The target was an IS200/IS605 family transposase from uncultured Draconibacterium sp.

Target sequence: MSYTRILIHCVWTTKDRKRTILPVIRKELIQHFIEYANAKEIHLLEVNVWENHCHALISLGRNQTIAEIMRMMKGESSHWLNNSGKLPFKFLWQDDYYAVSVSESHMKAVYRYITGQEVHHKKMSWEEELNLFLAKYPNS

Starting nanobody binder, numbered sequentially along its chain: EVQLVESGGGQVETGGSLRLSCQASGSTFSDYTMAWFRQRPGKEREFVATIFSDGGDTTYGSSVKGRFTISRDNAKSTVYLQMNSLKPEDTAVYYCYADTYSSSSWGQGTQVTVSS

Modelled complex:
């Protein structure tokens, strides 16, 4: 049996980055992601959501692709949100996502970043935070 | 460890108005998204209104939209709910809710009773 250890930090946003993740559903959405990931054998190590975006740390399975995982989590959660009756509008995710590999030695730092997002938002906008994230994980 | 204290509840006639206040203590108020919820007799707690930390972007439940207005005064660490054109079905315990990325907190609630 082959051994793989592939850690991915994923980020995705609401459509047009609208602040649609309301307090009424935020905690339930987090729990929903956890439950759905478990049911689909997606190894979700951590997830958090705030206002208009999500962060997830995923251990990618040997037979999984990040594109499929993102499609499953985003598609099912938007369906669930729209059927919840708790939002006064139609909920949409933005089509795009960001996904970058995370070394084992940096995993704990990413975990703390995802769980402590509050501190960073106090001092910068989402756009500033995204730019720092992307600078840390260049595409090339 | 933010504490929320609601006030301004009471009894009012149908068509009347009330203004609820919620004062926060124990943490930096400007970091919180604030919301109001209510629990009508025999019903589950339901969403009423939310206001994001910067005072922008407000959202209302469909049953109160157009009648209720949420606002905040960050200098006084206070969120308000102006309730106009009140109806008997607005009778409920109203709860203040504070949400941050890593924590959340509920107030103890204040009773609003709308008489016919």
């Amino acid at each position: 049996m082959s051994y793989t250890r592939i850690l991915i930090h994923c980020v995705w946003t609401t459509k047009d980055r609208k602040r649609t993740i309301l307090p009424v559903i935020r905690k339930e959405l987090i729990q929903h992601f956890i439950e759905y990931a478990n049911a689909k054998e997606i190894h979700l190590l951590e997830v958090n959501v705030w206002e208009n975006h999500c962060h997830a740390l995923i251990s990618l399975g040997r037979n999984q692709t990040i594109a499929e995982i993102m499609r499953m989590m985003k598609g099912e959660s938007s369906h669930w949100l729209n059927n919840s009756g708790k939002l006064p509008f139609k909920f949409l995710w933005q089509d795009d996502y960001y996904a970058v590999s995370v070394s084992e030695s940096h995993m704990k730092a990413v975990y703390r970043y995802i769980t402590g997002q509050e501190v960073h938002h106090k001092k910068m906008s989402w756009e500033e935070e995204l730019n720092l994230f992307l600078a840390k994980y260049p595409n090339s | 460890e933010v504490q929320l204290v609601e006030s301004g509840g009471g009894q009012v006639e149908t068509g009347g108005s009330l203004r609820l206040s919620c004062q926060a203590s124990g943490s930096t108020f400007s970091d919180y998204t604030m919301a109001w919820f209510r629990q009508r007799p025999g019903k589950e707690r339901e969403f009423v209104a939310t206001i994001f930390s910067d005072g922008g972007d407000t959202t209302y439940g469909s049953s109160v939209k157009g009648r209720f207005t949420i606002s905040r005064d960050n200098a006084k660490s206070t969120v308000y709910l102006q309730m106009n054109s009140l109806k008997p079905e607005d009778t409920a315990v109203y709860y203040c809710y504070a949400d941050t990325y890593s924590s959340s907190s509920w107030g103890q609630g204040t009773q609003v009773t709308v008489s016919s």

All structures and outcomes were computed rather than measured, with each effect judged by comparing predicted interfaces.

## Variant 1: T33L/T50F

The starting binder served as the first template. T33L/T50F enlarged two of its threonines, in CDR1 and CDR2, that both rested against target P23. The pair was predicted to strongly disfavor binding. The variant could not be placed reliably on the target, and the template was kept. The space around the proline may be too tight for larger side chains, though neither swap was tested alone.

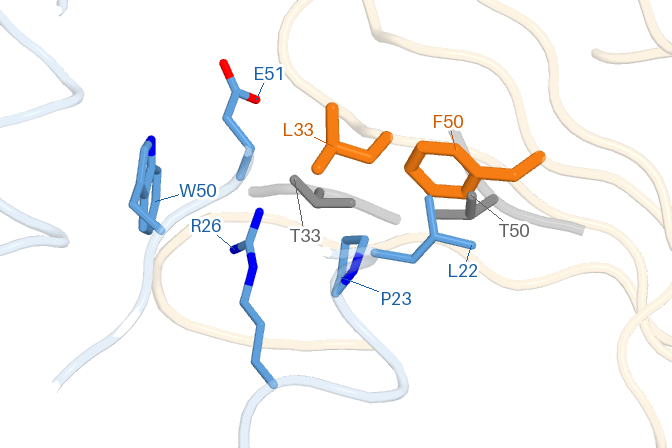
T33L/T50F near target L22, P23 and W50, with old side chains in gray, new ones in orange and target residues in blue. The close-ups each come from a single predicted structure, whose polar contacts are dashed; the discussion ignores those that don't recur across predictions.

## Variant 2: D31A/F52L

D31A/F52L altered a CDR1 aspartate with no lasting target contact and a CDR2 phenylalanine that lay against target R19, L22 and E51. These swaps rendered the modelled binder far less sticky toward the target. No dependable binding arrangement emerged. Leucine is hydrophobic but lacks the broad, flat face of a ring, which may have mattered, although D31A could also have contributed.

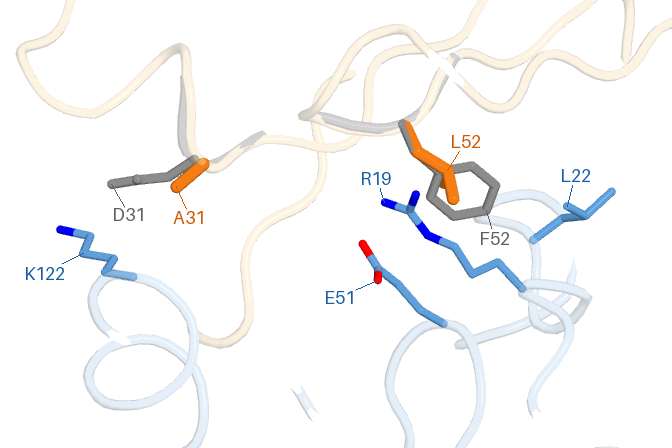
D31A/F52L laid onto the template's pose, with target R19, L22, E51 and K122.

## Variant 3: F52E

F52E alone put an acid in place of the ring that met target R19, L22 and E51. The predicted interaction lost much of its strength against the template, and its geometry became uncertain. Although glutamate can pair with arginine, it probably covered target L22 poorly and brought a like charge near target E51.

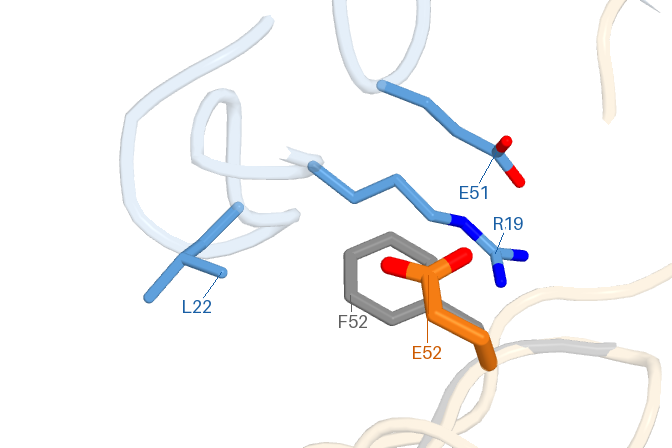
F52E superimposed on the template's pose beside target R19, L22 and E51.

## Variant 4: Y101N

Y101N shortened a CDR3 tyrosine that nestled among target N48, W50, I114, T115 and G116. The tyrosine also hydrogen-bonded to the backbone of target I114 and, through its own backbone, to target R26. This swap was computed to disfavor binding, and it left no trustworthy contacts to inspect. Asparagine was presumably too short and polar to span the surface that the aromatic ring had covered.

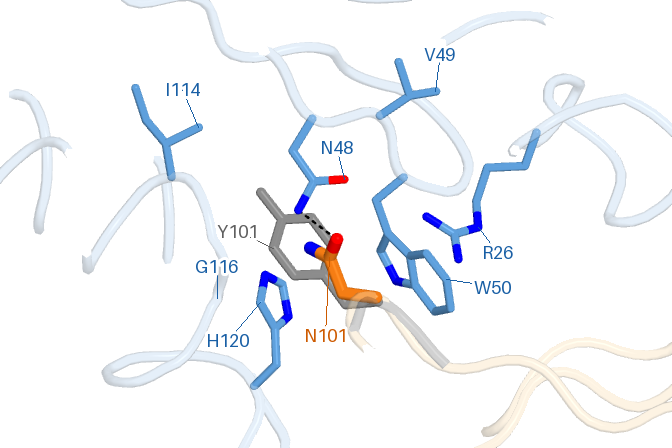
Y101N among target R26, N48, W50, I114 and G116.

## Variant 5: F52S/S103T

F52S/S103T removed the ring beside target R19, L22 and E51 and added a methyl group to a CDR3 serine that grazed target R26. In the prediction, the binder became much less sticky and found no clear position on the target. Serine could replace little of the ring's packing, a likely cause, but the effect of S103T was not separated out.

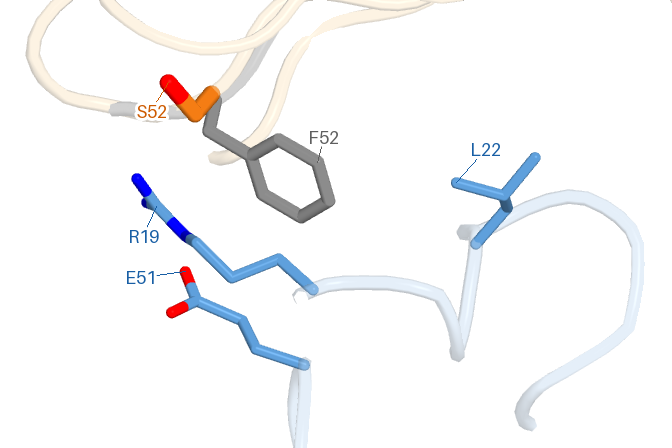
F52S laid onto the template's pose, with target R19, L22 and E51.

## Variant 6: S104A

S104A took the hydroxyl from a CDR3 serine that only brushed target K27. The modelled interaction was far weaker than the template's, with no reliable placement of the binder. So light a contact did not explain so large a loss. The hydroxyl may have offered the lysine a polar partner or helped to shape the loop.

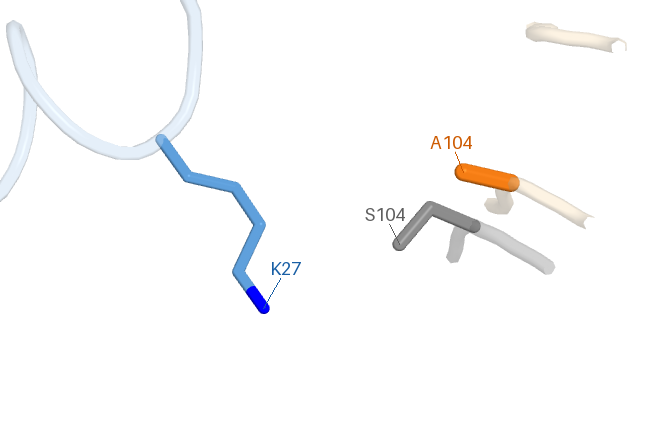
S104A beside target K27.

## Variant 7: F52Q

F52Q set a neutral amide where the phenylalanine had touched target R19, L22 and E51. The swap was predicted to weigh heavily against binding, and the complex was poorly defined. Because glutamine resembles glutamate without the charge, repulsion alone was unlikely to explain F52E. Loss of the aromatic surface fitted both results.

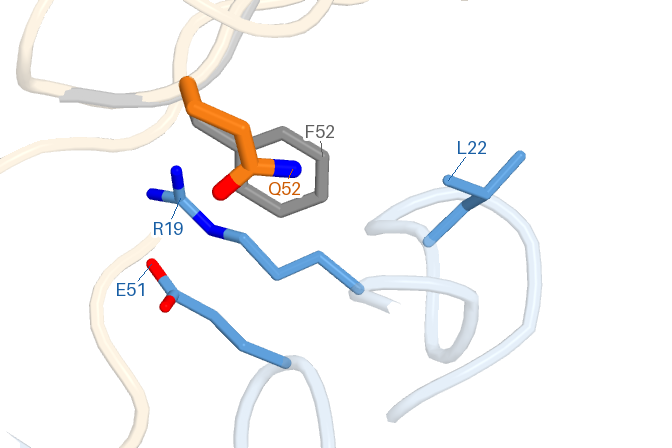
F52Q overlaid on the template's pose near target R19, L22 and E51.

## Variant 8: S102D/S104G

S102D/S104G replaced two CDR3 serines in glancing contact with target T115 and K27, respectively. Together the swaps made the computed binder far less sticky, and no new contacts could be assigned with confidence. Glycine, like alanine, removed the hydroxyl at binder position 104 and may also have loosened the loop. The added charge at position 102 was another possible cause.

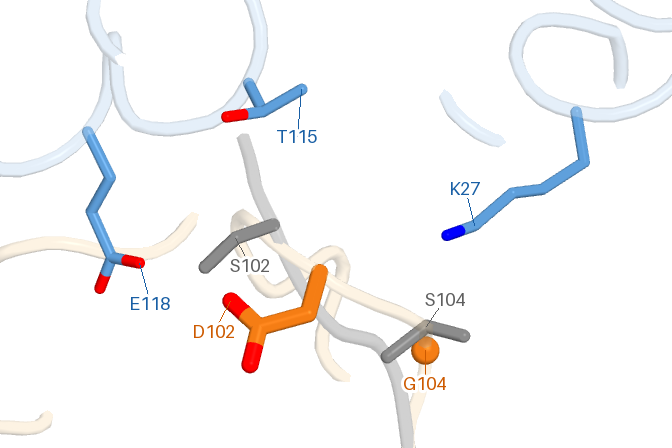
S102D/S104G laid onto the template's pose, with target K27, T115 and E118.

## Variant 9: T100S

T100S trimmed a methyl group from a CDR3 residue whose backbone hydrogen-bonded to target R26. The predicted interaction gained strength over the template. Serine kept that bond, while binder D57 gained packing against target R19 and binder Y101 lost its backbone bond to target R26. The smaller, unbranched side chain may have let the binder settle a little differently. This variant became the template.

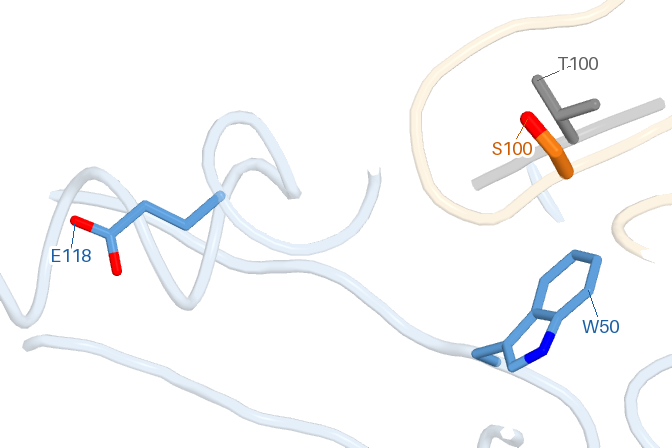
T100S with target W50 and E118.

## Variant 10: F52D/S102T

F52D/S102T changed the phenylalanine lying on target R19, L22 and E51, along with a serine that skimmed target T115 and G116. The combination was computed to strongly disfavor binding, and it gave no credible docked arrangement. A short acid probably could not stand in for the ring, while the contribution of S102T remained unknown.

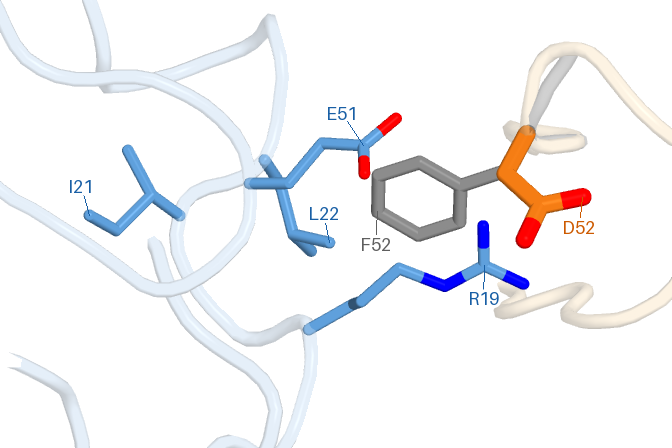
F52D superimposed on the template's pose, with target R19, I21, L22 and E51.

## Variant 11: T33Y/D54Y

T33Y/D54Y put tyrosines in place of the threonine against target P23 and a CDR2 aspartate that formed a salt bridge with target R19. The swaps left the modelled binder much less sticky, with its position unresolved. Crowding at the proline, loss of the charge pair, or both could have been responsible.

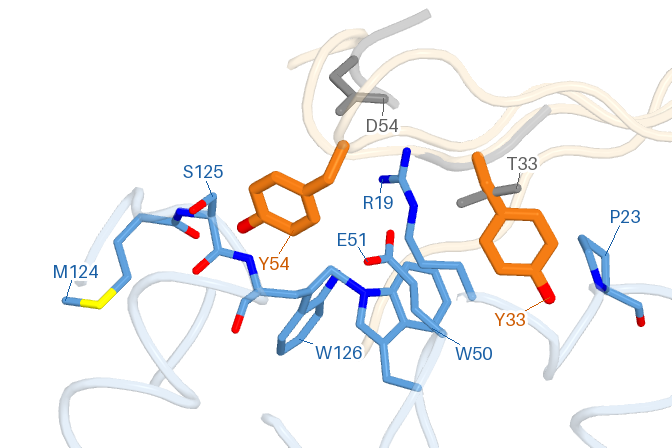
T33Y/D54Y laid onto the template's pose near target R19, P23, W50 and E51.

## Variant 12: S53G/S102N

S53G/S102N exchanged two serines at the fringe of the interface, one in CDR2 near target E51 and one in CDR3 near target T115 and G116. The interaction was predicted to be stronger than the template's. Binder G53 only grazed target R19, whereas binder N102 formed a hydrogen bond to the backbone of target G116. The amide's longer reach offered a plausible reason, though glycine's flexibility may also have helped. Both swaps joined T100S in the template.

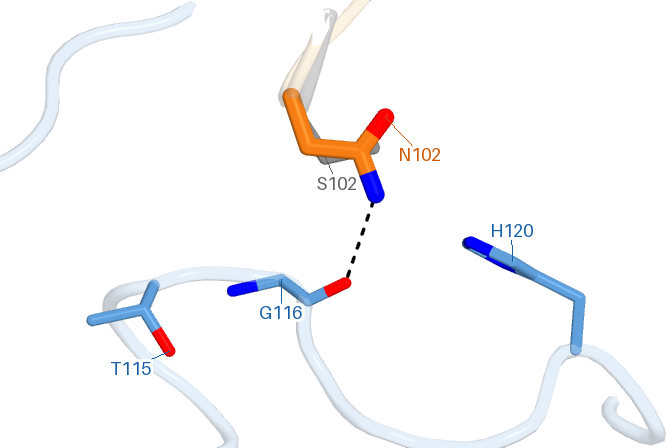
S102N beside target T115, G116 and H120.

## Variant 13: F52D

F52D, now made by itself, replaced the ring that contacted target R19, L22 and E51. It greatly disfavored predicted binding, and the binder had no well-defined seat on the target. Aspartate was therefore harmful in the model even without S102T. As with the other replacements at this position, lost aromatic packing was the simplest inference.

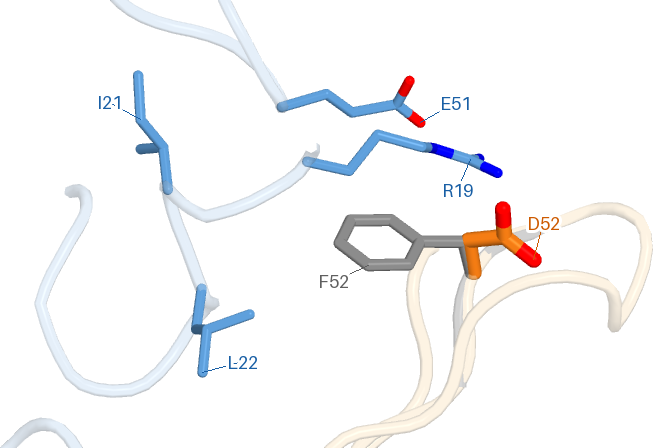
F52D overlaid on the template's pose beside target R19, I21, L22 and E51.

## Variant 14: D57L

D57L replaced a CDR2 aspartate that both leaned on target R19 and formed a salt bridge with it. The swap rendered the binder far less sticky in the prediction, and its contacts could not be trusted. Leucine has a similar branched shape but no charge, suggesting that the arginine needed an acidic partner here.

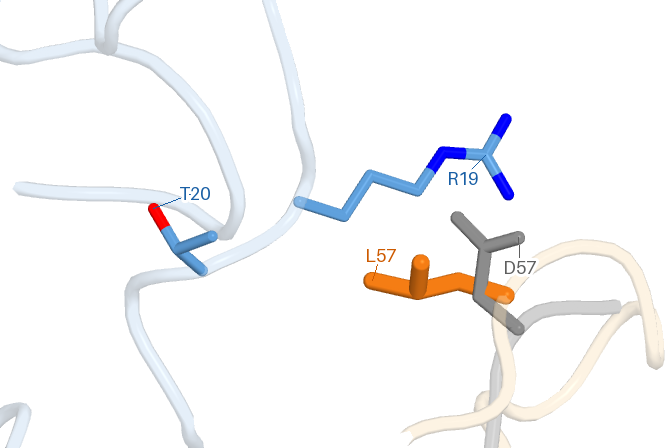
D57L with target R19 and T20.

## Variant 15: T58P

T58P introduced proline at a CDR2 position with no consistent target contact. The computed interaction gained strength over the template. Proline made no lasting contact either, so direct interactions did not explain the gain. Its restricted backbone may have steadied the neighboring binder residues D57 and T59, which did meet the target. The swap was kept.

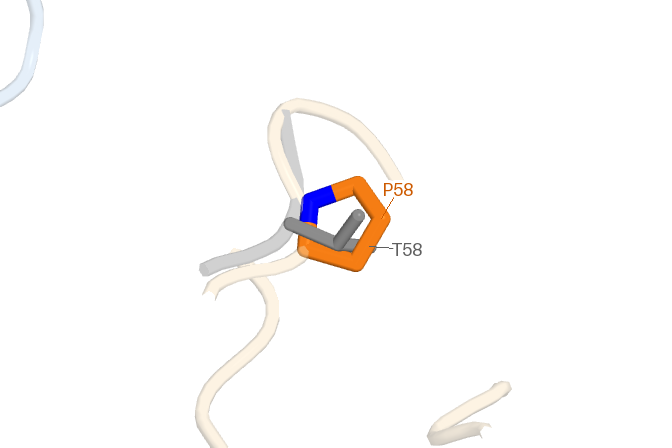
T58P in the binder, with no target residue close enough to be drawn.

## The resulting design

The best design overall carried S53G/T58P/T100S/S102N. Its interface was modelled with confidence, and its predicted binding was far better than that of the starting nanobody.

Final sequence: EVQLVESGGGQVETGGSLRLSCQASGSTFSDYTMAWFRQRPGKEREFVATIFGDGGDPTYGSSVKGRFTISRDNAKSTVYLQMNSLKPEDTAVYYCYADSYNSSSWGQGTQVTVSS

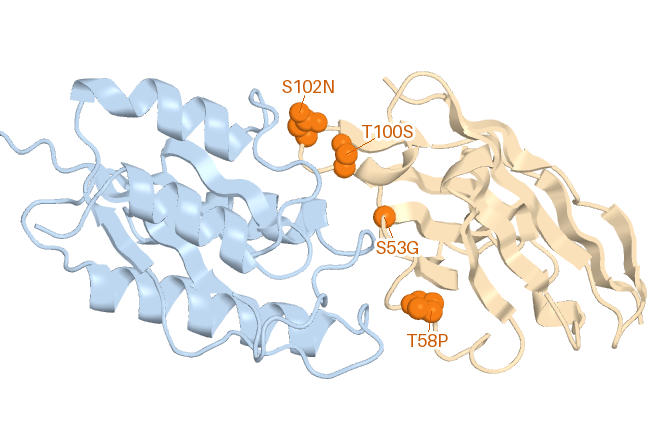
The whole final complex, with the target in pale blue, the binder in pale orange and the side chains changed by S53G/T58P/T100S/S102N as orange spheres.

## What the predictions favored

Around target R19, the predictions favored an aromatic ring flanked by acids. Binder F52 covered target R19, L22 and E51, while binder D54 and D57 formed salt bridges with the arginine. Target L22, P23 and V24 were cradled by the binder's small T33, A35, T50 and T59 and aromatic F37, F47 and Y97, although most of these were never varied.

In CDR3, the favored binder paired an acid, D99, with target R26 and laid a large aromatic residue, Y101, against the patch around target W50 and I114. Serine was preferred to threonine at binder position 100. Small polar side chains completed the final interface, with binder N102 hydrogen-bonding to the backbone of target G116 and binder S104 to target K27. In CDR2, proline at position 58 appeared to help indirectly, while G53 was supported only in combination with N102.

The predictions argued against giving up the rings at binder positions 52 and 101, the charge at 57 or the hydroxyl at 104. On the weaker evidence of paired swaps, they also favored keeping the acid at 54 and avoiding bulky side chains at 33 and 50.